# Designing a minibinder for a DUF488 family protein

The target is a DUF488 family protein from unclassified Bacillota, possibly a single domain of it. The binder has 66 residues in three helices.

Target sequence: MIIKGTSCYANAKVGNLVSITGDGGNAWGFYGNAYKKMSPKLYLWQYYDQNPDNLSEDELIDWYIKEFYDLRLKDLNPYELMDTLKQKFGEKIILLCHESPGLEITKEHFCHRRLLADWIELETGIVIPELSINESGEIIQEEIYDLKPRIKKLIKKD

Starting binder: SKEEIIQTMYDKADEIIELGFNRSEIKRLANLILLAPTVDDAERERLFAEFMRQYEGFMAEWRRRQ

Structure prediction before any mutation:
Amino acid sequence: MIIKGTSCYANAKVGNLVSITGDGGNAWGFYGNAYKKMSPKLYLWQYYDQNPDNLSEDELIDWYIKEFYDLRLKDLNPYELMDTLKQKFGEKIILLCHESPGLEITKEHFCHRRLLADWIELETGIVIPELSINESGEIIQEEIYDLKPRIKKLIKKD
Amino acid sequence: SKEEIIQTMYDKADEIIELGFNRSEIKRLANLILLAPTVDDAERERLFAEFMRQYEGFMAEWRRRQ
Repeated sequence: MIIKGTSCYANAKVGNLVSITGDGGNAWGFYGNAYKKMSPKLYLWQYYDQNPDNLSEDELIDWYIKEFYDLRLKDLNPYELMDTLKQKFGEKIILLCHESPGLEITKEHFCHRRLLADWIELETGIVIPELSINESGEIIQEEIYDLKPRIKKLIKKD
Repeated sequence: SKEEIIQTMYDKADEIIELGFNRSEIKRLANLILLAPTVDDAERERLFAEFMRQYEGFMAEWRRRQ
């Protein structure tokens, strides 16, 4: 398996860790691998953080899903993405972002790592779980919200 | 135009991030982008000139490290 799972910095201590954040990953002596082509673009992050139109939490998250899809996913072949990641980083990749896992789709827990994972599942059938991995390498599958219904509602319209 | 200047600023900032600079390292540059839509055209041109000066500083630093 190319992508073993998703996690956050706090929950993944070892493994083939690859950050998909604009702040995480390898720069200026920072540790770890990064694939910034799957990070949110700066305007997405700034609008989401600033919320200048004072959207409700659900409206803001819906906006983010649509914009991230338009900017990163709509022209992407998920099999080509996985081949690119394998070529760069090897197998059993754990994709990292900042936000802690949770069962509710809230600003605290929502992260594009799950958007990417659930979109890949919709496109390919490949399941990408949320994981915690301690320093001994013990793996726990975390309970995590499911974006597949929300993606289908917002993106896959005829 | 206003929209073209702002889009150029975002494109160049994202280029810098992809070259390996973190968002925290470019925070001052990113703040100029936040100001750009809030000012008149003359001030926006001055902000863009400052943005480009900082952008070129990042590009020079990146080239030096190659």

The target's site combines loop residues (Gly22 to Gly24, Lys36, Lys37, Ser39, Lys41) with helical ones (Asn26, Leu42, Tyr43, Gln46, Gln50, Arg72). All structures and binding effects here are computed, not measured, and may be mistaken. Substitutions always refer to the binder, and each design is compared with the working design, the best so far, initially the starting binder.

## Design 1: Y10L/E18N/G20H

Binder Tyr10, in helix 1, packs against target Leu42 and Tyr43 and hydrogen-bonds to Gln46. Binder Glu18 and loop residue Gly20 only graze the target around Lys36. What does replacing all three do?

Result: The design underperforms in silico, with no reliable pose. Leucine lacks tyrosine's ring and hydroxyl, which may matter, though the other substitutions could contribute.

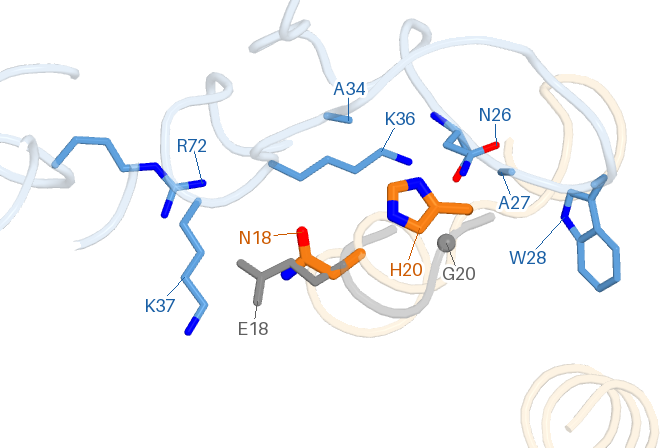
G20H and E18N are overlaid on the earlier pose near target Asn26, Lys36 and Arg72, with old side chains gray, new ones orange and target residues blue. These views use one predicted model apiece and draw its polar contacts as dashes; the text follows the consensus of the predictions, so the two can differ.

## Design 2: Y10I/L34I/R65Q

Binder Leu34, in helix 2, rests against target Gln46, while Arg65 in helix 3 has no lasting contact. How does changing both, along with Tyr10, play out?

Result: This is a poorer predicted binder, and its placement is uncertain. Isoleucine at position 10 cannot hydrogen-bond to Gln46, and two β-branched residues may suit the helices less well.

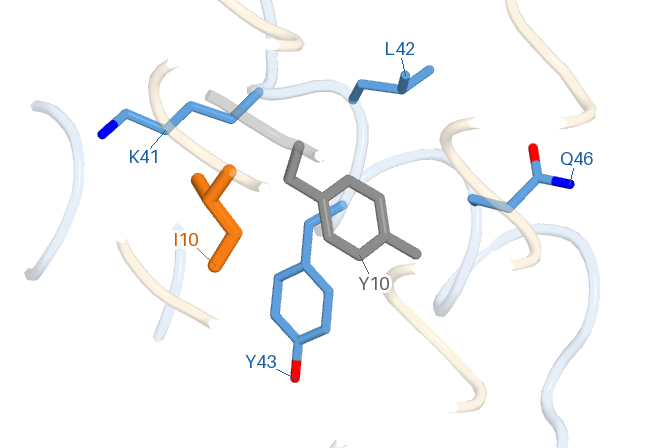
Y10I is shown beside target Lys41, Leu42, Tyr43 and Gln46.

## Design 3: Y10P/E18V/E25A

Binder Glu25, in helix 2, packs against and hydrogen-bonds to target Trp28. What if it becomes alanine while Tyr10 and Glu18 also change?

Result: The substitutions are expected to reduce affinity, and no dependable pose emerges. Proline probably disrupts helix 1 besides removing the aromatic ring.

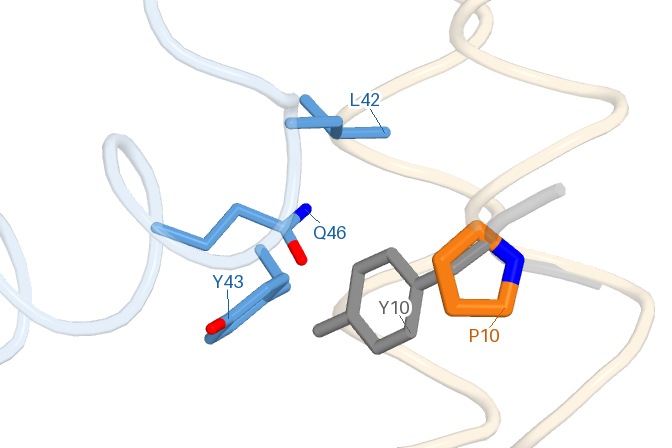
Y10P is overlaid on the earlier pose by target Leu42, Tyr43 and Gln46.

## Design 4: E18P/F21V

Binder Phe21, in the loop, hydrogen-bonds through its backbone to target Lys36, which Glu18 brushes. How do valine and proline fare here?

Result: The pair is predicted to diminish binding, leaving the pose unresolved. Proline late in helix 1 could distort the approach to the loop.

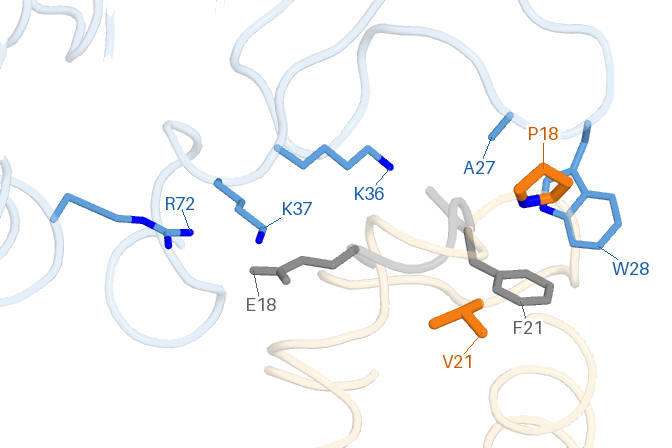
F21V and E18P are overlaid on the earlier pose near target Trp28, Lys36 and Lys37.

## Design 5: A30L/I33R/E61D

In binder helix 2, Ala30 lightly touches target Leu42 and Gln46, and Ile33 grazes Leu42. Glu61 has no steady contact. What follows from changing them?

Result: The modelled interface deteriorates, with no trustworthy placement. Arginine's charge may sit badly beside Leu42, but its effect cannot be separated from the others.

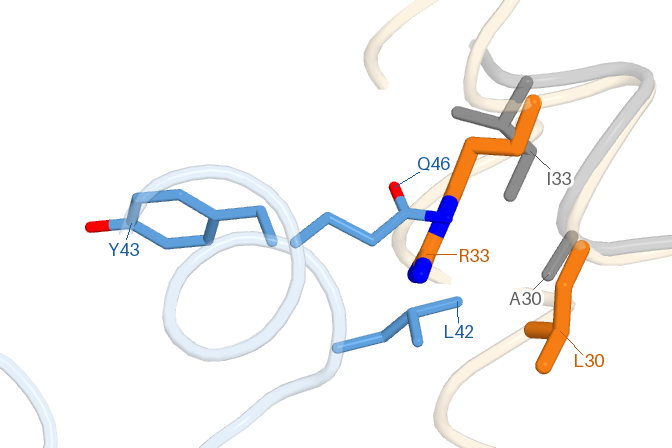
I33R and A30L are overlaid on the earlier pose by target Leu42, Tyr43 and Gln46.

## Design 6: D14L/A30R/L34K

Binder Asp14, in helix 1, lies against target Lys41 and hydrogen-bonds to the Leu42 backbone. What happens when it turns hydrophobic and Ala30 and Leu34 turn positive?

Result: The design underperforms in silico and finds no convincing pose. Leucine cannot make aspartate's hydrogen bond, and the added charges may be unwelcome near Leu42.

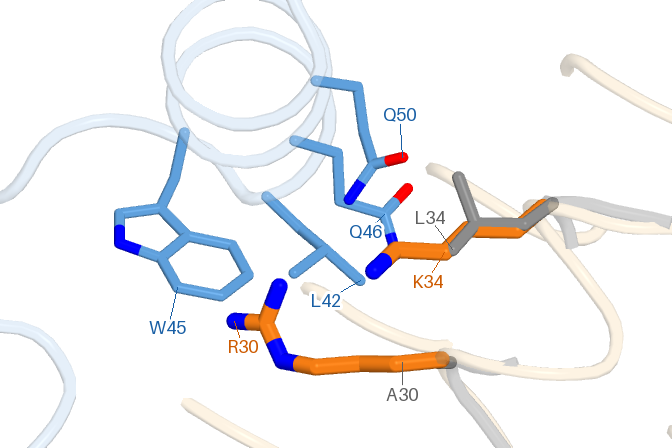
A30R and L34K are overlaid on the earlier pose near target Leu42, Gln46 and Gln50.

## Design 7: I17N/A30I

Binder Ile17, in helix 1, packs against target Lys36 and bonds to it through the backbone. Ala30 scarcely reaches Leu42. What do asparagine and isoleucine bring?

Result: The pair is predicted to boost binding greatly and becomes the working design. Asn17 hydrogen-bonds to the target's Gly22 backbone, and Ile30 packs against Leu42. Binder Glu18 gains packing on Lys37, while Leu34 eases off Gln46. The likely benefit is matched chemistry: an amide for exposed backbone and a hydrophobe for leucine.

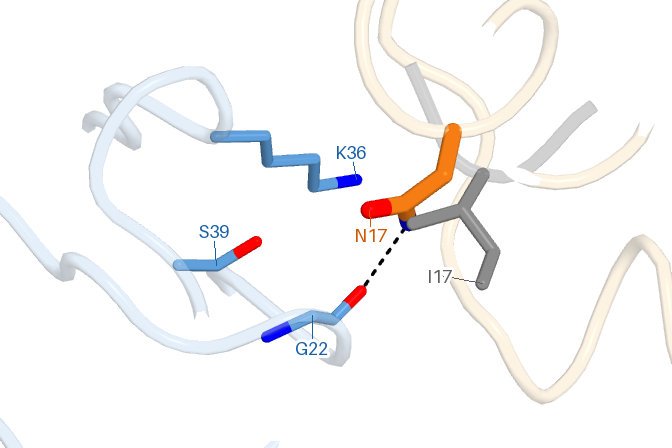
I17N is shown with target Gly22, Lys36 and Ser39.

## Design 8: E15Q/N17I/I30A

What if binder Asn17 and Ile30, which contact target Gly22 and Leu42, revert while the non-contacting Glu15 becomes glutamine?

Result: This is a much poorer predicted binder, without a reliable pose. That supports the value of the pair without showing which member matters more.

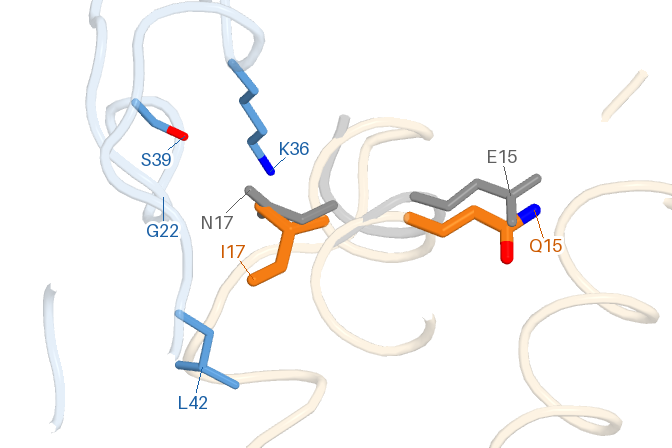
N17I and E15Q are shown with target Gly22, Lys36 and Leu42.

## Design 9: R23Y/L34Q

Binder Arg23, opening helix 2, packs against target Gly22 and Trp45, with backbone-mediated bonds to Gly22, Asp23 and Pro40. Leu34 now only skims Gln46. How do tyrosine and glutamine compare?

Result: The modelled interface deteriorates sharply. Tyr23 retains only packing on Gly22, and Gln34 has no stable contact. Binder Asn17 gains Lys36 contacts, but Gly20 and Asn22 lose their bonds to it. The loosened loop may explain more than either new side chain does.

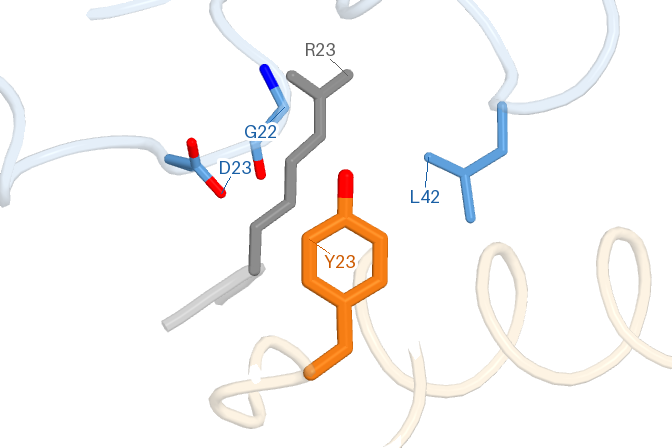
R23Y is shown by target Gly22, Asp23 and Leu42, with the old binder overlaid on the new pose.

## Design 10: Y10I/D14L/N22E

Binder Asn22, in the loop, packs against target Asp23 and hydrogen-bonds to its backbone and to Lys36. What comes of replacing it along with Tyr10 and Asp14, both partners of target Leu42?

Result: Affinity is expected to fall steeply, and the pose is undetermined. All three hydrogen-bonding side chains are replaced, and glutamate may repel Asp23.

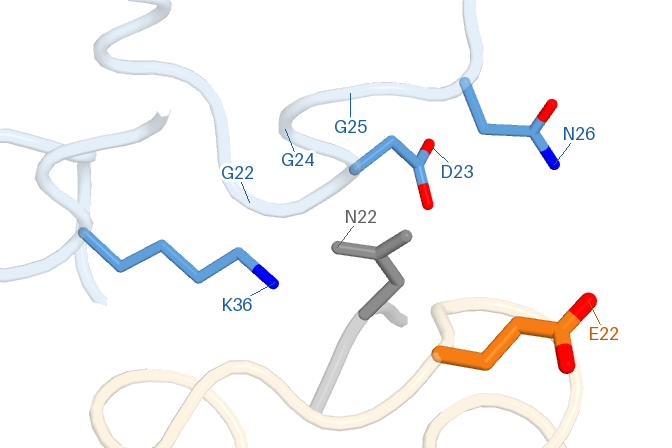
N22E is overlaid on the earlier pose near target Asp23, Asn26 and Lys36.

## Design 11: Q7M/F21W/R23Y

Binder Gln7, in helix 1, has no steady contact, Phe21 brushes target Gly22 and Lys36, and Arg23 contacts Gly22, Asp23, Pro40 and Trp45. What does this combination do?

Result: It outperforms the working design in silico and replaces it. Tyr23 keeps arginine's hydrogen bonds, trades Trp45 packing for Leu42, and bonds to the Leu42 backbone. Binder Asn22 gains a bond to the Gly25 backbone. Met7 makes no steady contact and Trp21 only light ones. Given design 9, tyrosine's fit seems to depend on the accompanying residues.

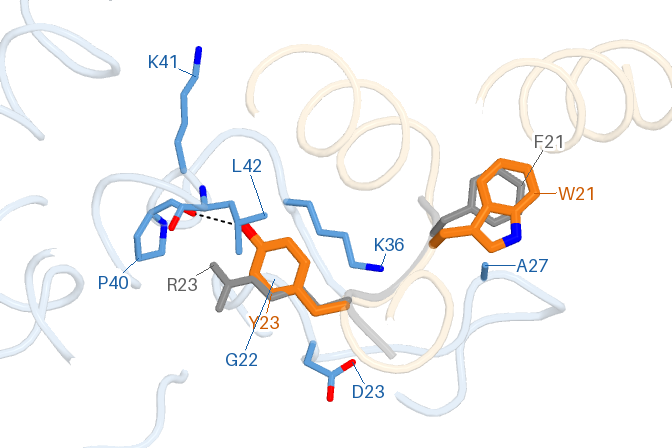
R23Y and F21W are shown with target Gly22, Asp23, Lys36, Pro40 and Leu42.

## Design 12: S24H/I33T/R65N

Binder Ser24, in helix 2, hydrogen-bonds to target Asp23 through both side chain and backbone. Ile33 grazes Leu42, and Arg65 has no steady partner. What is the effect of changing them?

Result: The design underperforms badly in silico. The pose shifts, none of the new residues holds a contact, and binder Gly20 loses its Lys36 bond. Histidine is probably too bulky to take over serine's close pairing with Asp23.

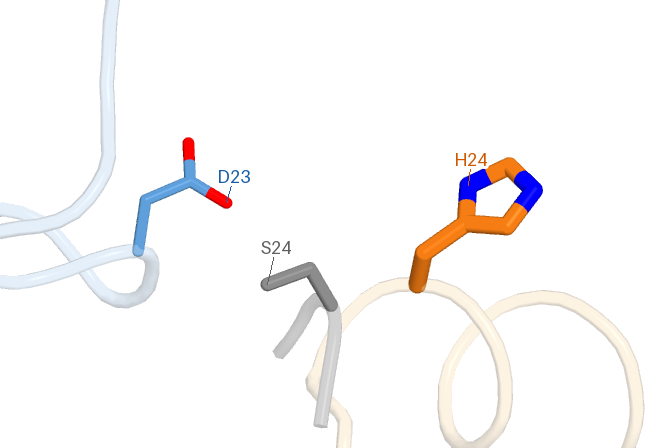
S24H is shown beside target Asp23.

## Design 13: N22L/L34F/R65L

Binder Asn22 contacts target Asp23, Gly25 and Lys36, Leu34 skims Gln46 and Gln50, and Arg65 makes no regular contact. How do three hydrophobic replacements fare?

Result: They are predicted to diminish binding severely, with no credible pose. Leucine at position 22 lacks the amide that this polar pocket seems to favor.

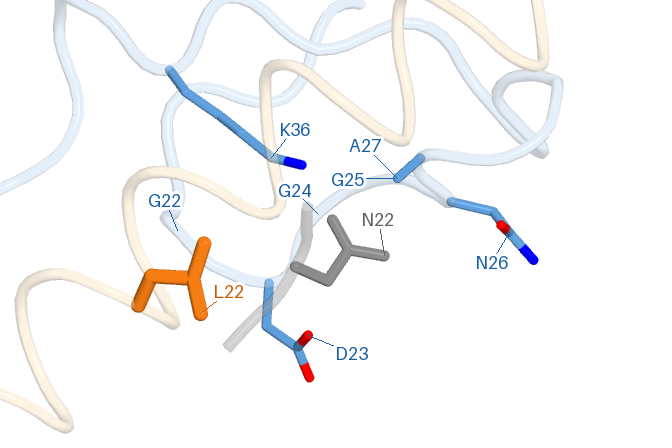
N22L is overlaid on the earlier pose near target Asp23, Gly25 and Lys36.

## Design 14: N17W/G20I/E25L

Binder Asn17 bonds to the target's Gly22 backbone, and Gly20 bonds through its own backbone to Lys36. Glu25 no longer has a steady contact. What happens with hydrophobic residues at all three?

Result: A far poorer predicted binder emerges, with no settled placement. Tryptophan may crowd the site, and isoleucine may resist a turn that glycine makes easily.

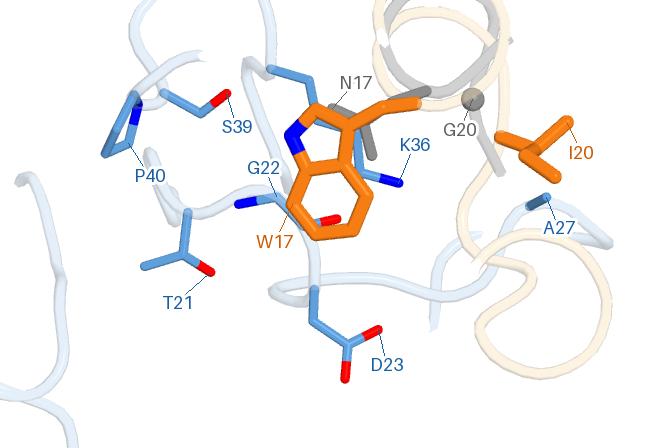
N17W and G20I are overlaid on the earlier pose near target Gly22, Lys36 and Ser39.

## Design 15: W21F/K27S

Binder Trp21 lightly touches target Gly22 and Lys36, while Lys27 in helix 2 has no lasting contact. What do smaller side chains change?

Result: The pair is expected to reduce affinity. Phe21 grazes only Lys36 and Ser27 packs against Leu42, but the pose shifts, costing binder Gly20 and Asn22 contacts. Tryptophan may help position the loop, though K27S could equally be responsible.

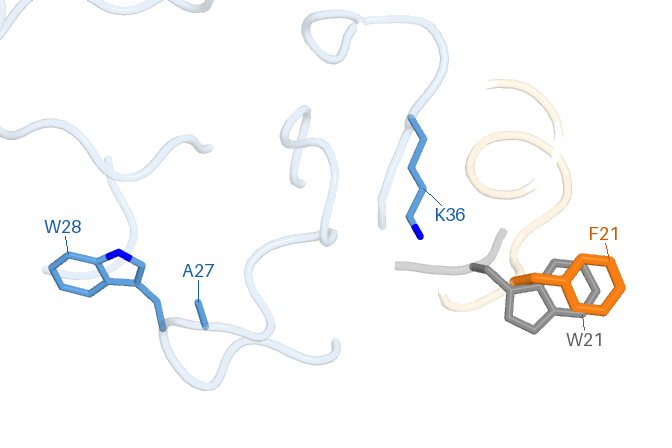
W21F is shown with target Ala27, Trp28 and Lys36.

## Design 16: R28N/L34Q/P37K

In binder helix 2, Arg28 and Pro37 have no steady contacts, and Leu34 only skims target Gln46 and Gln50. How does this set perform?

Result: The modelled interface improves, and the substitutions are kept. Gln34 hydrogen-bonds to Gln46, Lys37 brushes Gln46 and Gln50, and Asn28 stays out of contact. Binder Asn22 loses its Gly25 bond. Amide pairing plausibly helps, although Gln34 makes no such bond in design 9.

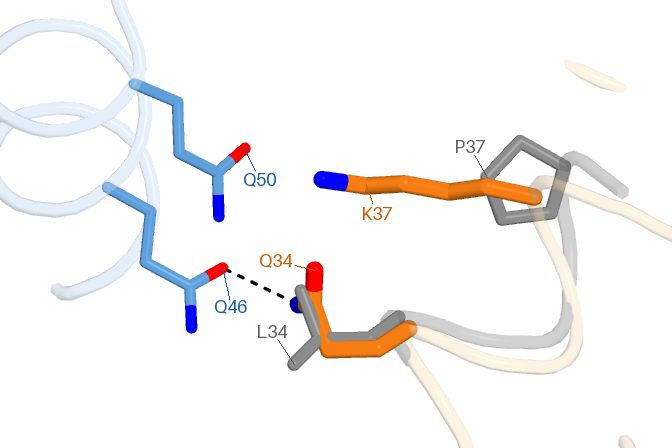
L34Q and P37K are shown with target Gln46 and Gln50.

## The final design

Design 16 is the best overall, carrying Q7M/I17N/F21W/R23Y/R28N/A30I/L34Q/P37K. It far outperforms the start in silico, and its interface is predicted with confidence.

Final binder: SKEEIIMTMYDKADEINELGWNYSEIKNLINLIQLAKTVDDAERERLFAEFMRQYEGFMAEWRRRQ

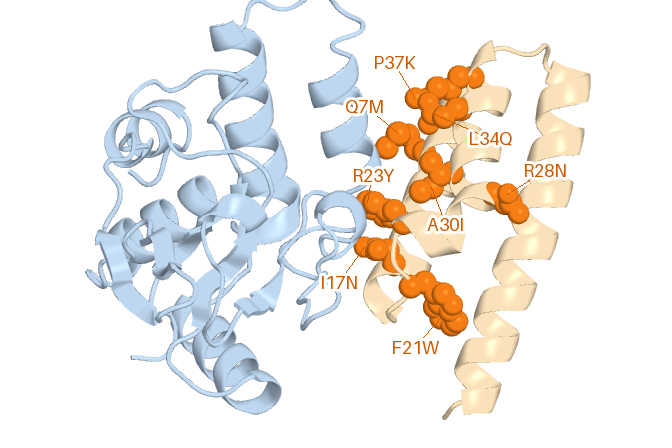
The final complex shows the target in pale blue, the binder in pale orange and the side chains changed from the start as orange spheres.

## What this target wants

The predictions favor surrounding target Leu42 with binder Tyr10, Tyr23 and the hydrophobic Ile30, with Asp14 bonding to its backbone. In the final model, binder Met7 also packs against Tyr43, Tyr10 and Gln34 hydrogen-bond to Gln46, and Glu18 forms a salt bridge with Arg72.

Against the target's Gly22, Asp23 and Lys36, they favor compact polar residues at binder positions 17, 22 and 24 (asparagine, asparagine, serine) and glycine at 20. Designs that add bulk there, remove Tyr10 or Asp14, place proline in helix 1 or put arginine near Leu42 all fare worse computationally. Since substitutions always come in groups, each single-position preference remains an inference.